Variants of a nanobody against the enamine deaminase RidA

The target was RidA (YjgF/YER057c/UK114 family) from Pseudomonadota.

Target sequence: MSEFMVNFIAFNESRDTCQMVLVEGPWDGDIEDHLRGLQDRMFGCLNAALDGQLAAQFPEAKGLNVLIRIDCYDVPRDEVEAFFGRFTDGIAAMSDYSAAGSPYVCQFLFEISFDTVADA

Starting nanobody, numbered sequentially: QVQLVESGGGMVQPGGSLRLSCAASGFTVSDYPMSWVRRAPGKGPEWVSTINNGGAYISYADSVKGRFTISRDNAKNTLYLQMNSLKPEDTALYYCARMPQDYSRGDKRHWGQGTQVTVSS

Computed backbone of the complex, before any changes:
Amino acid sequence: MSEFMVNFIAFNESRDTCQMVLVEGPWDGDIEDHLRGLQDRMFGCLNAALDGQLAAQFPEAKGLNVLIRIDCYDVPRDEVEAFFGRFTDGIAAMSDYSAAGSPYVCQFLFEISFDTVADA
Amino acid sequence: QVQLVESGGGMVQPGGSLRLSCAASGFTVSDYPMSWVRRAPGKGPEWVSTINNGGAYISYADSVKGRFTISRDNAKNTLYLQMNSLKPEDTALYYCARMPQDYSRGDKRHWGQGTQVTVSS
Repeated sequence: MSEFMVNFIAFNESRDTCQMVLVEGPWDGDIEDHLRGLQDRMFGCLNAALDGQLAAQFPEAKGLNVLIRIDCYDVPRDEVEAFFGRFTDGIAAMSDYSAAGSPYVCQFLFEISFDTVADA
Repeated sequence: QVQLVESGGGMVQPGGSLRLSCAASGFTVSDYPMSWVRRAPGKGPEWVSTINNGGAYISYADSVKGRFTISRDNAKNTLYLQMNSLKPEDTALYYCARMPQDYSRGDKRHWGQGTQVTVSS
């Protein structure tokens, strides 16, 4: 997904939600650089959904809920959860990223996962 | 009951090939995004590849792009990973995963038990 930097697109069973999935990790090096990159990717997803780029590439997404989902593999959990909370709270407070009145997005939803494979 | 059973792992020399299988039961593989994830010795999990529900969209980690191919056989309810040009750094326990499709219910990933791939001379 070269234009809005997602790893993959998926639709839920009822097909009312388009999932924009960002895969993060493994991370090494400076955590703040990685968090800045993740923030940029998440804003890119919001913008692509609101300006119609998502619906242009995936027409069945038009008018659906858009779930921005982060699947984390081997990242600093506490720091990334704190970032995720701040980001989602900040978006809820910003009218520029509201889906209200959008022809492309019903609502934005956010989810993050830190599943560990062998530790389950 | 959801089950994922991986097979096809083994020992190969660098440059060799293996095909991993993931037999699924309790759900239809084409209804969910399905992934391969690997865990190398002493390391955390690393995402390898995903085929989305419906099968139209496939993606790979940069480290395997051009060498690995994800596919599925809906009649057999089975996910595959064809691994070519194997390198020692591909040595890992490879897991099949059913990825969540319904965020509103707190869906989590379902994992198999993994199949070992060892690449060494």

Nothing here was measured; all structures and outcomes are computed predictions.

1. Carrying T50I+Y57A, the binder was predicted to attach less firmly than the start, which remained the incumbent. Both CDR2 changes removed a hydroxyl, and the second also removed a ring. Neither design could be placed reliably on the target, so contacts offered no explanation.

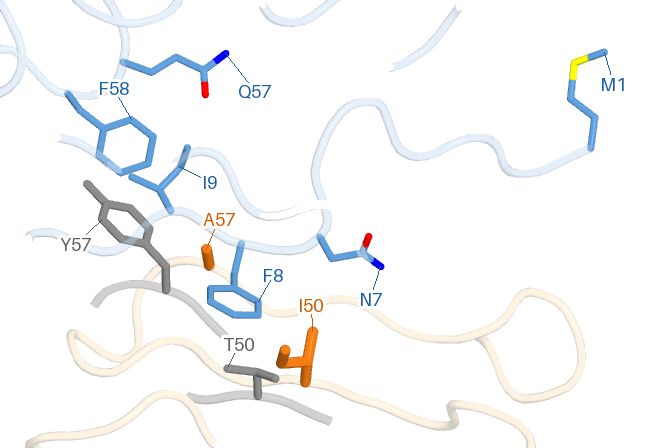
T50I+Y57A near target Asn7, Phe8, Gln57 and Phe58, with old side chains gray, new ones orange and target residues blue. The close-ups each come from a single predicted structure, whose polar contacts are dashed; the text goes by what most predictions agree on, which may be fewer bonds.

2. Per the model, T50L+Y103L probably lowered affinity. Leucine replaced a small polar residue in CDR2 and an aromatic one in CDR3, but without a trustworthy pose I could not apportion the loss.

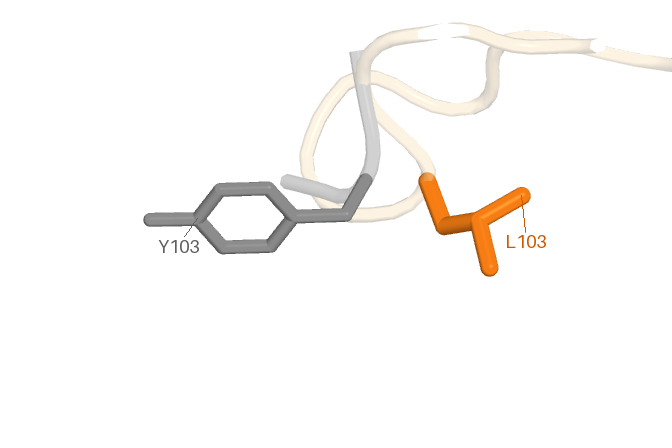
Y103L, with the old binder laid onto the new pose and no target residue close enough to draw.

3. With T50V+N53L, predicted binding went down. Both CDR2 side chains gave up their ability to hydrogen bond, although any partners they had were unknown, since the binder's placement remained uncertain.

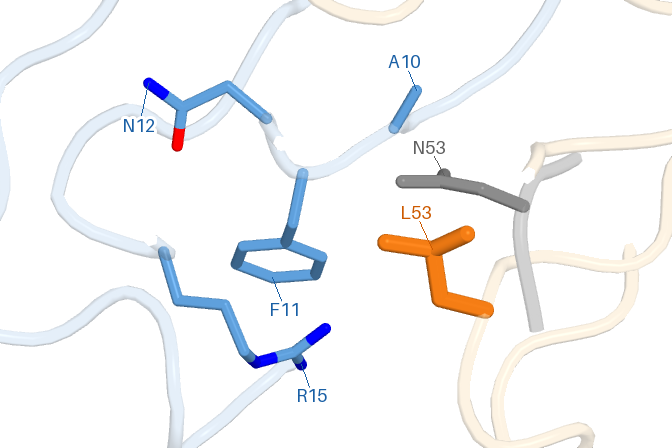
N53L near target Ala10, Phe11, Asn12 and Arg15.

4. For Y57R+R109Y, the modelled effect on binding was unfavorable. The pair effectively moved a positive charge from CDR3 to CDR2 and a ring the other way, leaving no dependable interface to interpret.

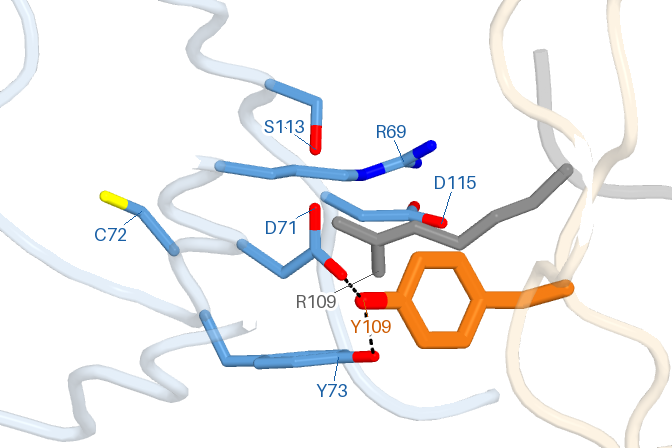
R109Y near target Arg69, Asp71, Tyr73 and Asp115.

5. The computed effect of S59T+Y103F was reduced target engagement relative to the incumbent. These were conservative changes, adding a methyl in CDR2 and removing a hydroxyl in CDR3. Again the complex was too uncertain to suggest a cause.

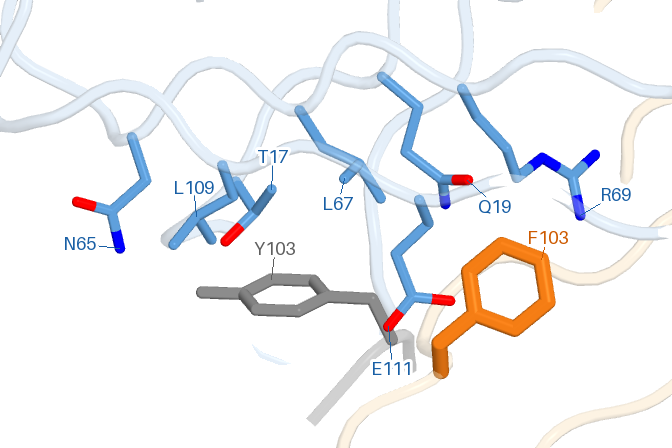
Y103F near target Gln19, Leu67, Arg69 and Glu111.

6. Carrying Y57K+R109H, the binder was expected to attach less firmly. CDR2 traded a ring for a flexible cation, and CDR3 traded arginine for a shorter, mostly neutral side chain. No credible pose emerged, and the start stayed the incumbent.

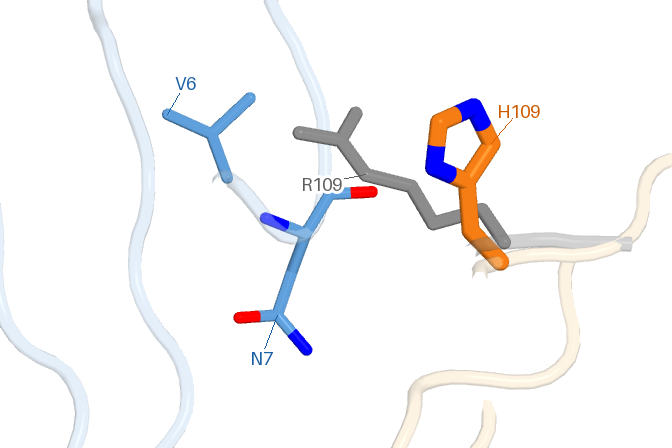
R109H near target Val6 and Asn7, with the old binder laid onto the new pose.

7. Per the model, M99Q+Q101H probably boosted affinity, and this variant became the incumbent. The binder now had a definite position on the target. In CDR3, Gln99 lay against target Phe8 and hydrogen bonded to target Arg69, while His101 met target Asn12 and Glu13 and made a backbone hydrogen bond to target Gln19. An amide plausibly suited the arginine better than methionine had, though the two changes were not separated.

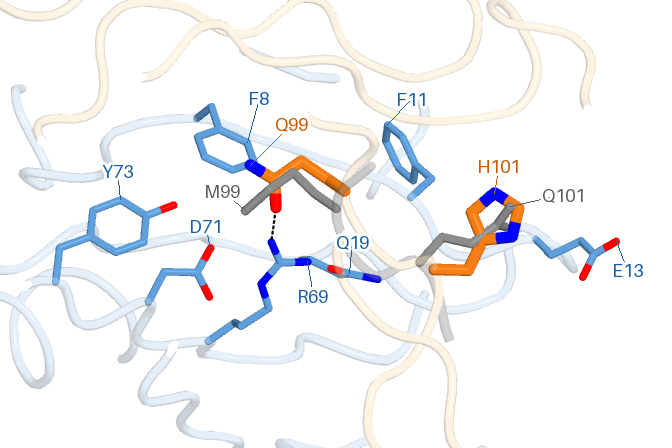
M99Q+Q101H near target Phe8, Glu13, Gln19 and Arg69.

8. With I58P+H101Q, predicted binding went up, and both changes were carried forward. Neither isoleucine nor proline at CDR2 position 58 made a lasting target contact. The restored Gln101 kept the contacts with target Glu13 and Gln19, but not Asn12. Elsewhere, binder Arg39 gained a salt bridge to target Asp119, binder Glu46 met target Pro26, and binder Asn52 hydrogen bonded to the backbone of target Ile9. Proline may have adjusted how the binder sat, but its contribution was not isolated.

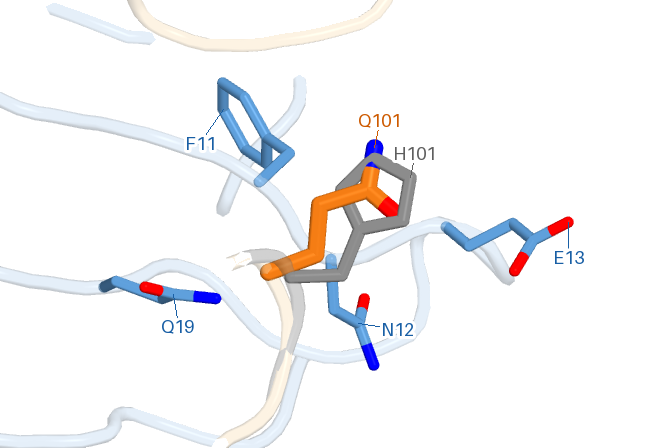
H101Q near target Phe11, Asn12, Glu13 and Gln19.

9. For Q99E+Q101L, the modelled effect on binding was favorable, giving a new incumbent. Binder Glu99 still rested on target Phe8 and now formed a salt bridge with target Arg69, albeit near the like charge of target Asp71. Leu101 kept glutamine's contacts, as a backbone hydrogen bond needs no particular side chain. The target contacts of binder Arg39 and Glu46 disappeared, so the new ion pair may have outweighed several costs.

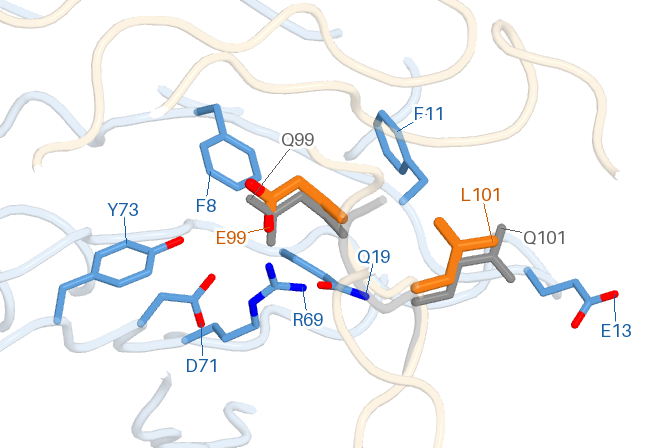
Q99E+Q101L near target Phe8, Glu13, Gln19, Arg69 and Asp71.

10. The computed effect of N52Q+R109D was greatly reduced engagement, and the incumbent stood. Binder Arg109, although close to target Arg69, had formed salt bridges with target Asp71 and Asp115 and a hydrogen bond with target Tyr73. Aspartate kept none of these, and the backbone hydrogen bonds of binder Pro100 and Leu101 also went. In CDR2, Gln52 bonded to the backbone of target Ile9, and some framework contacts appeared. I suspect the charge reversal beside two carboxylates, though it was not tested alone.

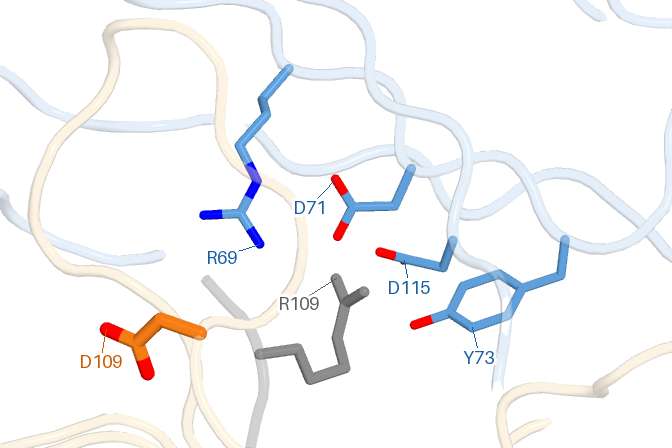
R109D near target Arg69, Asp71, Tyr73 and Asp115.

11. Carrying V29I+E99M, the binder was predicted to attach less firmly, and neither change was kept. CDR1 position 29 had no persistent target contact with either residue. Met99 only grazed target Arg69, Asp71 and Tyr73, giving up the salt bridge and the contact with target Phe8. Binder Tyr103 also lost its hydrogen bond to target Ser113, and binder Arg109 its bridge to target Asp71, suggesting that glutamate helped organize its CDR3 neighbors.

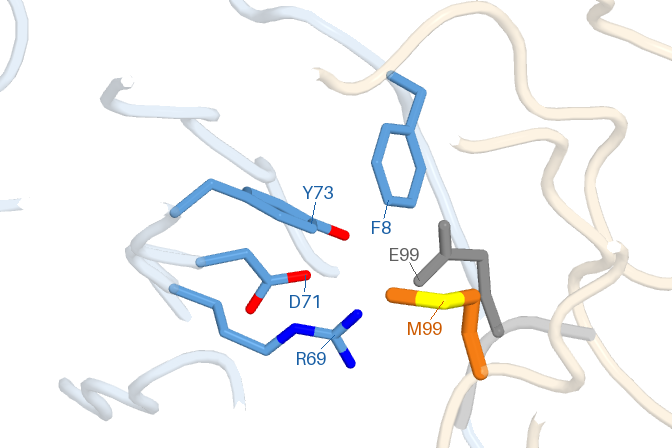
E99M near target Phe8, Arg69, Asp71 and Tyr73.

12. Per the model, N53W+R109L lowered affinity sharply, and the variant was dropped. It no longer had a reliable pose. In the incumbent, Asn53 had hydrogen bonded to the backbone of target Phe11, and Arg109 had engaged the target's aspartates. A bulky indole and an uncharged leucine were presumably poor substitutes, but either or both could have been responsible.

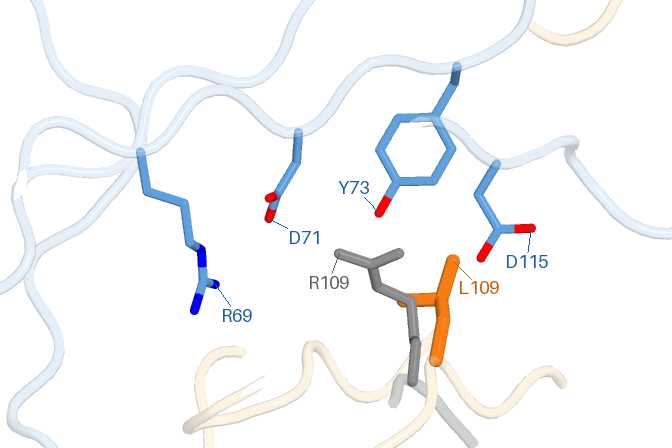
R109L near target Arg69, Asp71, Tyr73 and Asp115.

13. With P33F alone, predicted binding went down, so proline stayed. This CDR1 residue had sat against target Ala10. Phenylalanine reached target Ile9 as well, and binder Glu46 regained target Pro26, but binder Asn53 lost its hydrogen bond to the backbone of target Phe11. The larger ring apparently added contact at the expense of a neighboring polar interaction.

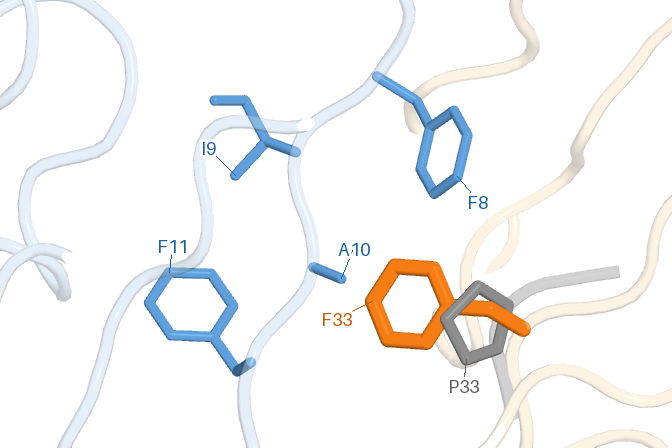
P33F near target Phe8, Ile9, Ala10 and Phe11.

14. For L101Q, the modelled effect on binding was favorable, and the change was kept. Binder Gln101 preserved the contacts with target Glu13 and Gln19 and added one with target Asn12. An amide probably suited this polar loop better than leucine did. The new incumbent differed from variant 8 only by Q99E, which also supported glutamate over glutamine at that position.

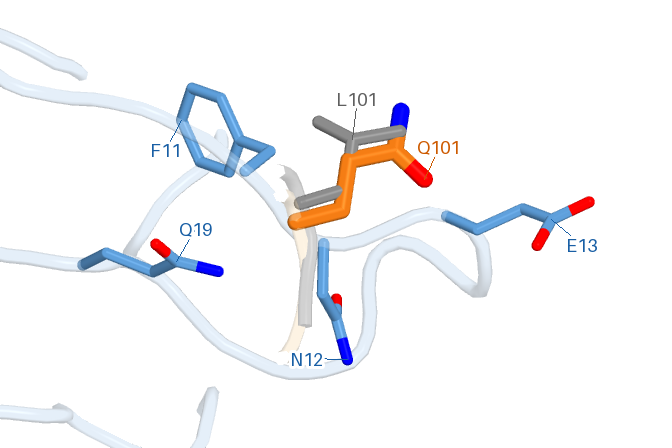
L101Q near target Phe11, Asn12, Glu13 and Gln19.

15. The computed effect of T50H+S59R was greatly reduced engagement relative to the incumbent. In CDR2, His50 lay against target Phe8 as threonine had. Arg59 kept serine's contact with that ring and its hydrogen bond to the backbone of target Asn7, adding another to the backbone of target Val6. Binder Tyr57 gained a hydrogen bond to target Glu60, while binder Glu99 lost touch with target Phe8. Crowding around the ring was possible, but the contacts did not readily explain so large a loss.

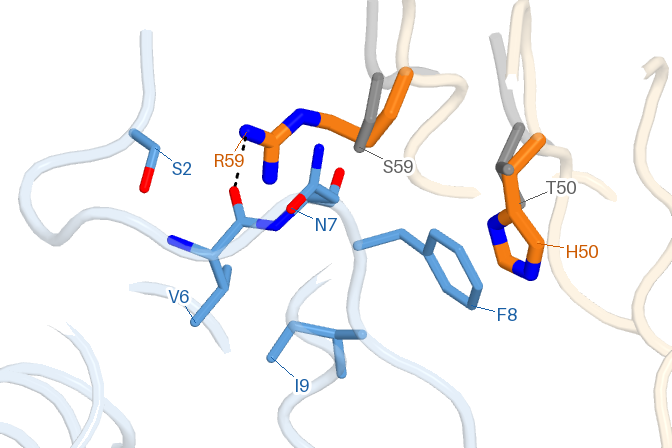
T50H+S59R near target Val6, Asn7, Phe8 and Ile9.

The best design was variant 14, which differed from the start by I58P+M99E. It ranked far above the start in predicted binding, and its interface was modelled with confidence.

Final sequence: QVQLVESGGGMVQPGGSLRLSCAASGFTVSDYPMSWVRRAPGKGPEWVSTINNGGAYPSYADSVKGRFTISRDNAKNTLYLQMNSLKPEDTALYYCAREPQDYSRGDKRHWGQGTQVTVSS

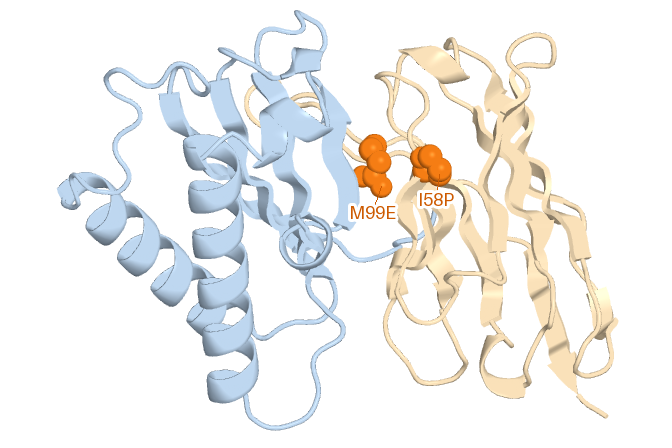
The whole final complex, with the target pale blue, the binder pale orange and the I58P+M99E side chains as orange spheres.

The predictions favored a CDR3 that matched the target's mixed charges: glutamate at 99 facing target Arg69, and arginine at 109 facing target Asp71, Asp115 and Tyr73. Binder Tyr103 supplied hydrogen bonds to target Asp71 and Ser113. At 101, glutamine was preferred to leucine beside target Asn12 and Glu13.

Along the target segment from Asn7 to Phe11, the favored binder residues were compact: Pro33 and Thr50 for packing, and Asn52, Asn53 and Ser59 for hydrogen bonds to the backbone. Binder Tyr57 engaged target Gln57 and Phe58, while binder Pro58 came along without a direct role. The framework contributed nonpolar surface, with Trp47 against target Phe8 and Val23, and Pro45 and Trp111 against target Tyr73 and Val117.

The predictions argued against extra bulk at binder positions 33, 50, 53 and 59, against hydrophobic residues at 99 and 101, and against replacing Tyr57, Tyr103 or Arg109. Only the preferences at 33, 99 and 101 had support from designs differing by a single change; the rest were inferred from pairs.